Student: The target is a thioesterase domain-containing protein from Desulfocurvibacter africanus: MIDAYLSAVRQESQTVNRLFGYMGIRVVEITPAHAVLALPFREEFLQGAGSLAGGIQAALMDEAMAHAVLAGLEPDRQTVTMDLHMRYLRPAGRSSLRAEARIVRRGGRVVVVEGEIQNDAGEAVSLATASFLIIRPESRQPKG

The starting minibinder is: MKFTDEELTYIKIYLTQQVMEAAGGDYDKVDKLAEKVNDVLEKNGDIEGLEIAIEIVENFIKEQ

How does it sit?

Tutor: Every structure and binding effect here is predicted rather than measured. The binder has 64 residues, so any higher number belongs to the target. On helix 1, T9, I13, T16 and M20 cover the target's hydrophobic strand residues V80, M82, V110 and L133, while Q17 hydrogen-bonds to the M82 backbone. Helix 2 offers acids to target arginines: D28 and D31 pair with R105, E35 with R109, and E42 with R109 and R136.

Student: What happens in the first trial, with L8->I, Q17->R, Y27->F and E35->R?

Tutor: Predicted affinity decreases sharply, and no reliable pose emerges. Originally L8 grazes target E138, and Y27 rests on R105 and V112. Turning E35 positive beside R109 plausibly causes repulsion, and Q17's hydrogen bond is also at risk, but no replacement is isolated.

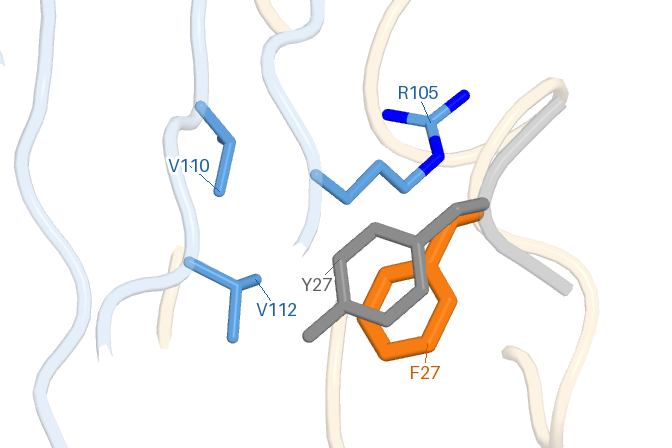
Y27->F overlaid on the earlier pose, with the old side chain gray, the new one orange, and target R105, V110 and V112 blue. These views use one predicted model apiece and draw its polar contacts as dashes; the text goes by what most predictions agree on, which may be fewer bonds.

Student: What about T16->V with D39->E?

Tutor: That ranks worse than the start. V16 keeps target M82 but loses L133, and E39 has no lasting contact where D39 brushed R109 and R136. The binder shifts, gaining hydrogen bonds from D31 to the target backbone but losing E42's salt bridge to R109. Either replacement could be responsible.

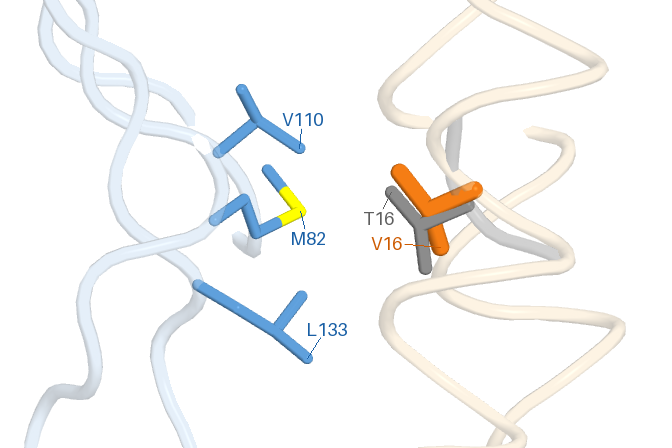
T16->V beside target M82, V110 and L133.

Student: And I13->V with Y27->W?

Tutor: Predicted affinity is essentially unchanged, so the start remains the running best. The smaller V13 keeps target M82 but gives up V80. The larger W27 adds V110 to its packing, while D28 loses its bridge to R105. Gains and losses may cancel.

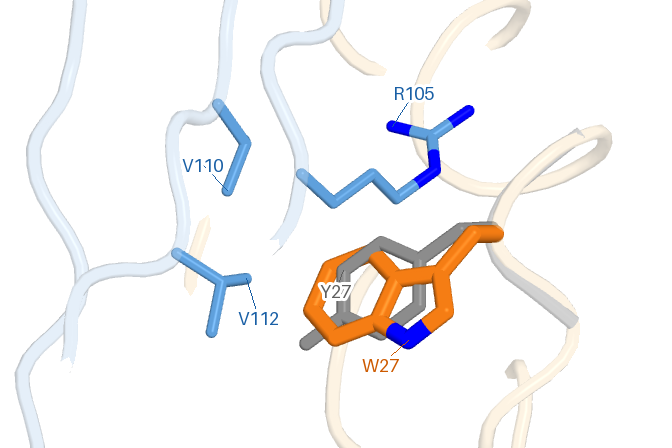
Y27->W beside target R105, V110 and V112.

Student: How do D31->E and E35->Q fare?

Tutor: They come out far behind in the prediction, with no dependable placement. Both original acids pair with target arginines. Lengthening one may spoil its fit to R105, and neutralizing the other removes a charge facing R109, so even conservative replacements can matter.

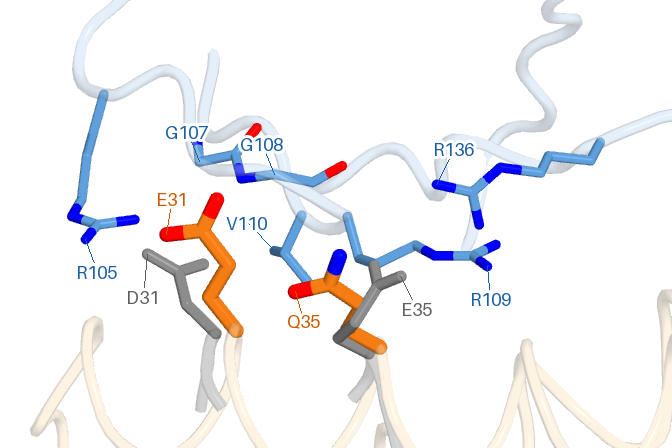
D31->E and E35->Q overlaid on the earlier pose, near target R105, G107, G108 and R109.

Student: What of D5->K, L8->E, I13->V and T16->F, all on helix 1?

Tutor: This is expected to be a much weaker binder, and its pose is uncertain. K5 removes a like-charge pairing with target E138, but E8 may introduce another. Phenylalanine might also crowd M82 and L133, where threonine fitted.

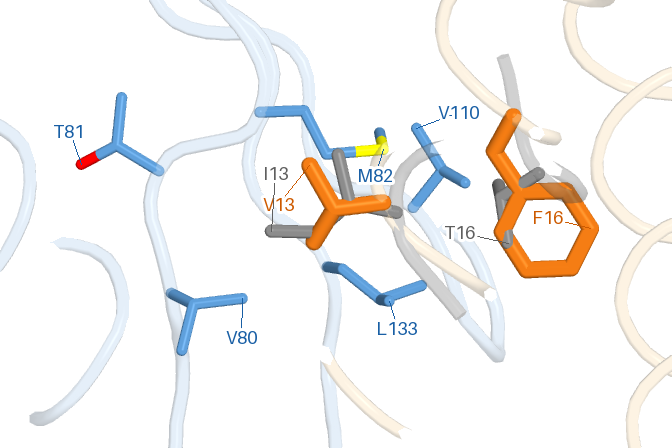
I13->V and T16->F near target V80, M82 and L133.

Student: Suppose we take I13->L, V30->S, E35->N and E42->M?

Tutor: The design ranks far worse, without a trustworthy pose. It removes two acids that paired with target R109, and makes position 30 polar where valine lay against V110. Either could hurt, as could reshaping position 13 over V80 and M82.

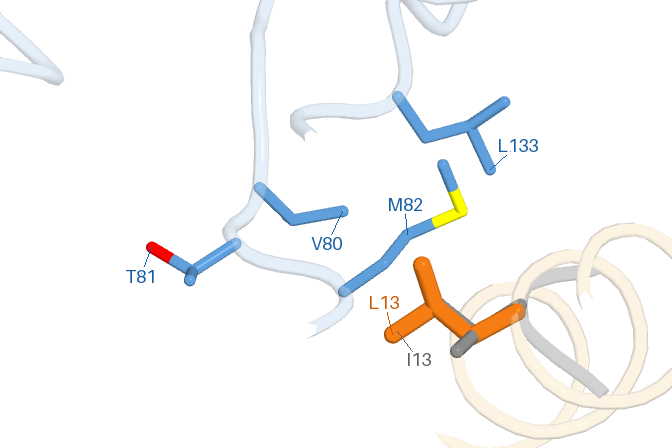
I13->L overlaid on the earlier pose, near target V80, M82 and L133.

Student: What do K12->W and E42->V do?

Tutor: Predicted affinity decreases greatly, and the binder's position is unresolved. K12 only skimmed target L133, I135 and R136, whereas E42 held R109 and R136. Valine cannot reproduce those salt bridges, a likely cost, though tryptophan's bulk may contribute.

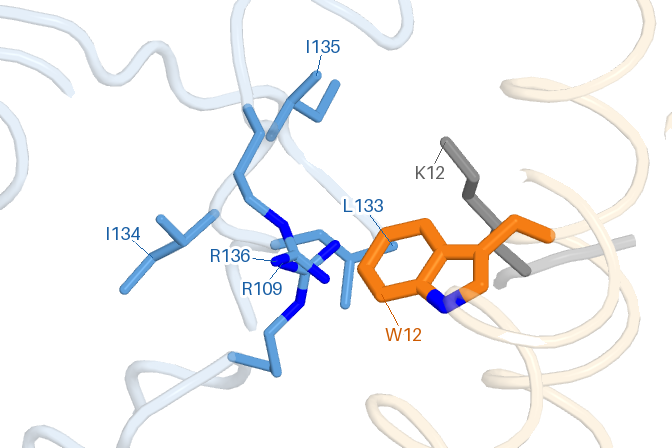
K12->W near target L133, I135 and R136.

Student: And the trial with T16->V, M20->Y, A34->E and E42->L?

Tutor: It falls far behind in the prediction, leaving no clear pose to inspect. E42's charge is gone again. Larger side chains may also fit poorly where M20 met target M82 and V110, and where A34 lay against R109.

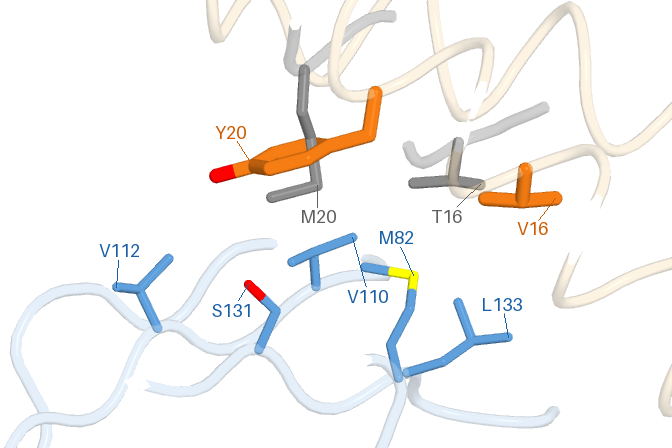
M20->Y and T16->V near target M82, V110 and L133.

Student: How about Y27->M and N38->V, on helix 2?

Tutor: Predicted affinity increases, making this the running best. M27 keeps target R105, trades V112 for V110, and hydrogen-bonds to R105 through its own backbone. V38 lies against R109 as asparagine did. D31 gains hydrogen bonds to the backbone of G108, R109 and V110, although M20 and V30 leave V110 and E35 loses its bridge. Perhaps the pair seats the helix better along that loop.

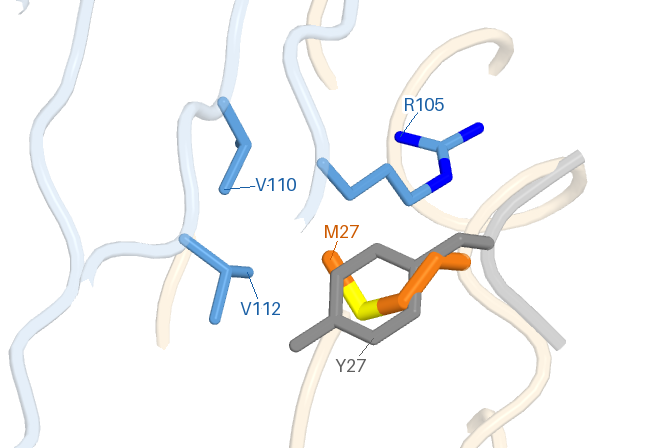
Y27->M beside target R105, V110 and V112.

Student: From there, what about D5->L and E42->K?

Tutor: A much weaker binder is expected, with no settled pose. In the running best, D5 hydrogen-bonds to target E138 and S139, which leucine's side chain cannot do. K42 puts a positive charge where glutamate engaged R109 and R136, probably repelling them.

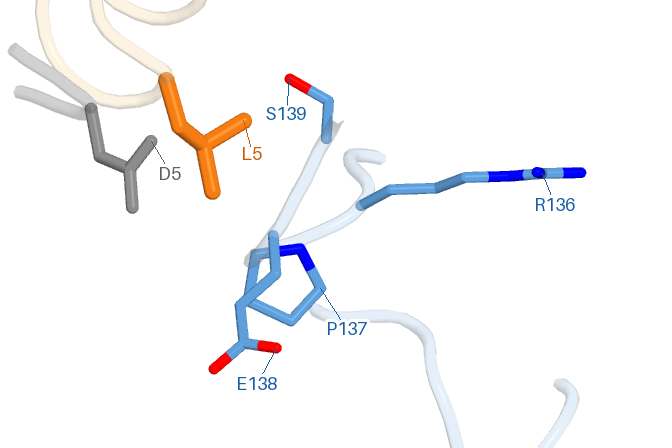
D5->L near target P137, E138 and S139.

Student: And D5->Q, I13->V, Q17->L and D39->E?

Tutor: Together they rank worse. Q5 rests on target E138 without aspartate's hydrogen bonds, and V13 loses V80. L17 touches M82 but cannot bond to its backbone as glutamine did. E39 loses the R109 bridge that D39 makes in the running best. K2 and E42 also lose bridges, while E35 regains one. The net loss of polar contacts may explain it.

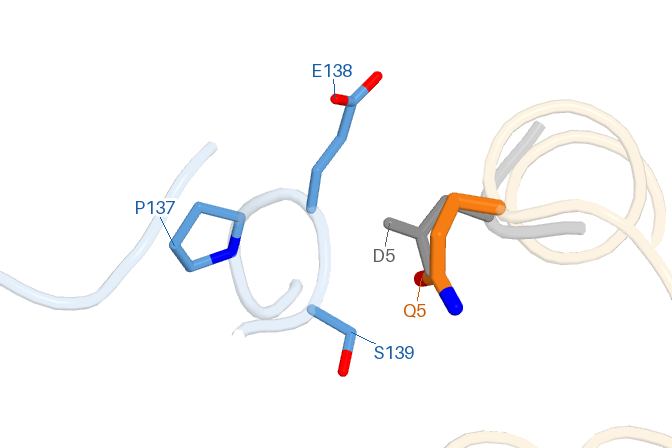
D5->Q near target P137, E138 and S139.

Student: What follows from T9->W and Q17->V?

Tutor: Predicted affinity decreases steeply, and no convincing arrangement appears. Tryptophan may be too large for T9's place against target V80, while valine removes Q17's hydrogen bond to the M82 backbone.

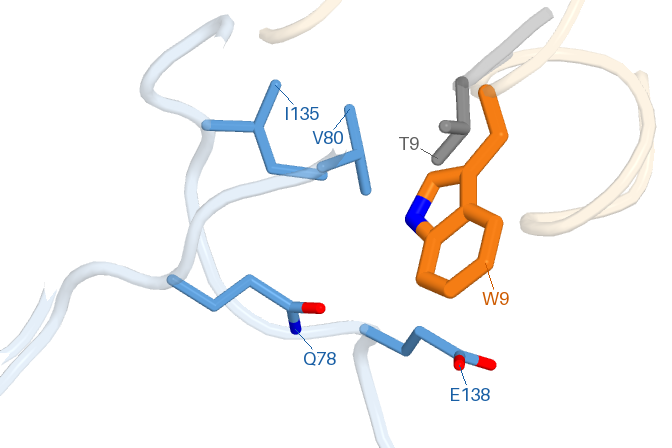
T9->W near target Q78, V80 and I135.

Student: What about I13->V, T16->V, L33->Q and G49->A?

Tutor: This comes out ahead in the prediction, and all four carry forward. V13 keeps target M82 without V80. V16 retains M82 and L133, replacing threonine's hydroxyl with a methyl that plausibly suits them better. Positions 33, on helix 2, and 49, on helix 3, have no persistent target contact before or after, so contacts cannot explain any contribution from them.

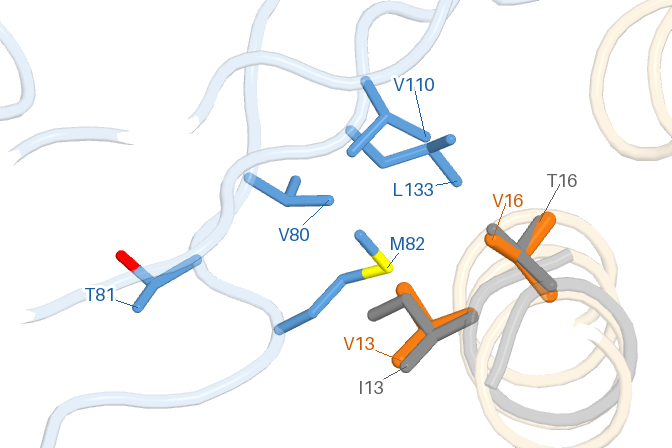
I13->V and T16->V near target V80, M82 and L133.

Student: How do V16->I, D28->G, V38->L and E42->D compare?

Tutor: They rank far worse than the running best. I16 keeps the same partners, but G28 loses the bridge to target R105, and L38 loses L133. D42 still pairs with R109, yet no longer reaches I135 or R136. D31 also drops its bond to R109's backbone. Length as well as charge may matter at 42, though this trial cannot isolate it.

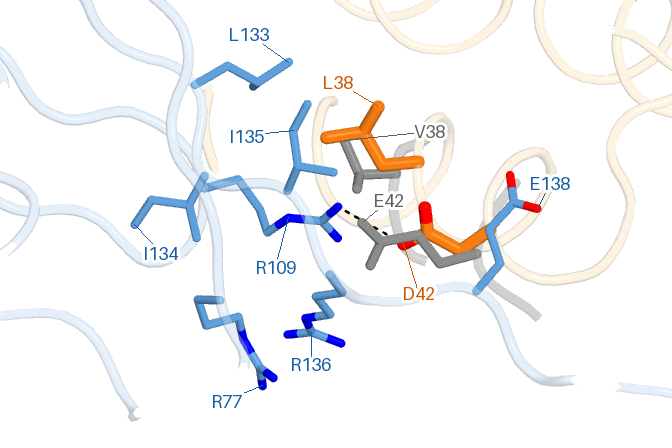
E42->D and V38->L near target R109, L133, I135 and R136.

Student: And K12->Q with V16->T?

Tutor: Predicted affinity decreases. Q12 grazes target L133 and I135 as lysine did, but misses R136. T16 still meets M82 and L133, and D5 stops packing against E138. These small differences explain little, though the result fits a preference for a nonpolar side chain at 16.

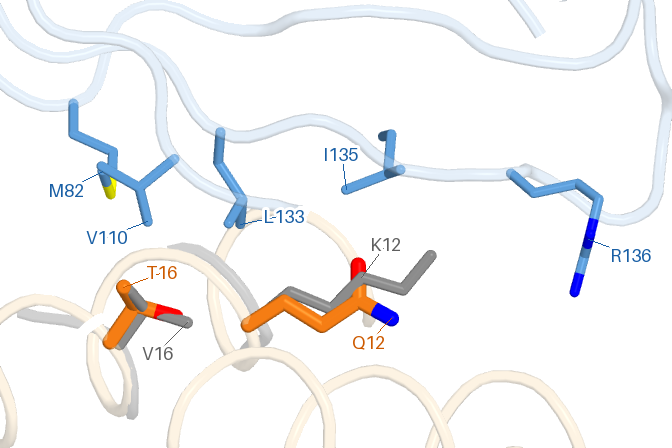
V16->T and K12->Q near target M82, L133, I135 and R136.

Student: What happens with D5->Q and V38->L?

Tutor: This is expected to be a stronger binder and becomes the running best. Q5 gives up bonds to target S139 but keeps P137 and the E138 backbone bond, and replaces the like-charge pairing with a hydrogen bond to E138. L38 retains R109 and L133. Elsewhere, L8 meets E138, K12 bonds to R136's backbone, and A34 meets R109. Relieved repulsion may help. Both replacements also appeared in losing combinations, so a group's result need not apply to each member.

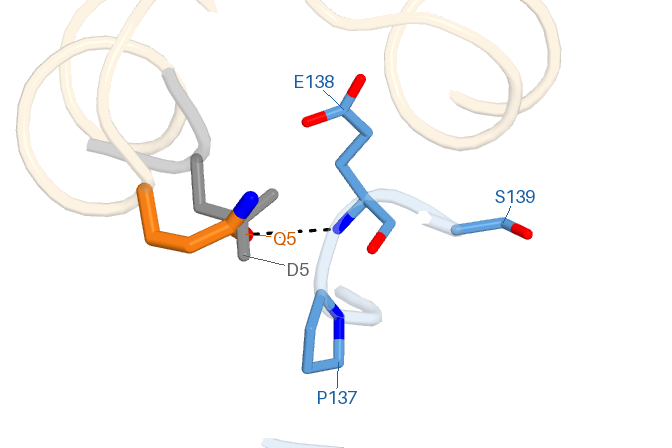
D5->Q beside target P137, E138 and S139.

Student: Which design is best overall?

Tutor: The one carrying D5->Q, I13->V, T16->V, Y27->M, L33->Q, N38->L and G49->A. It ranks far better than the start, with a confidently predicted interface: MKFTQEELTYIKVYLVQQVMEAAGGDMDKVDKQAEKVLDVLEKNGDIEALEIAIEIVENFIKEQ

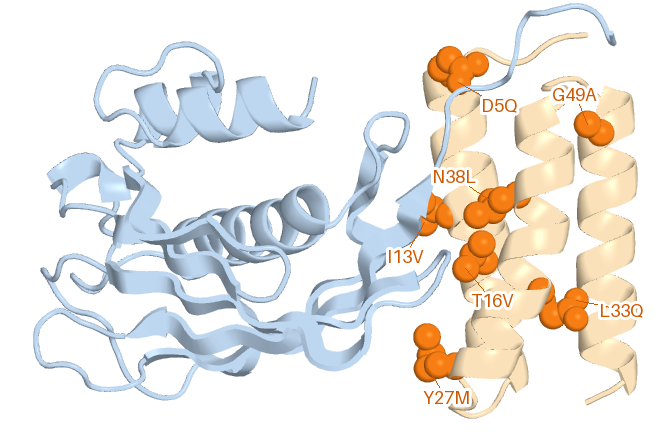
The final complex, with the target pale blue, the binder pale orange, and side chains that differ from the start as orange spheres.

Student: What does this target want from a binder?

Tutor: The predictions favor acids on helix 2 facing the target's arginines: D28 and D31 for R105, E35 for R109, and D39 and E42 for R109 and R136. Among them, nonpolar M27 lies against R105 and V110, and L38 against R109 and L133. On helix 1, they favor compact T9, V13 and V16, plus flexible M20, over the hydrophobic strands, with neutral hydrogen-bonding glutamines at 17 for M82's backbone and at 5 for E138.

They suggest avoiding large aromatics at 9, 12, 16 or 20, losing Q17's hydrogen bond, and neutralizing, reversing or resizing those acids. Every trial replacing E42 ranks far worse. Because replacements always come in groups, these preferences at individual positions remain inferences.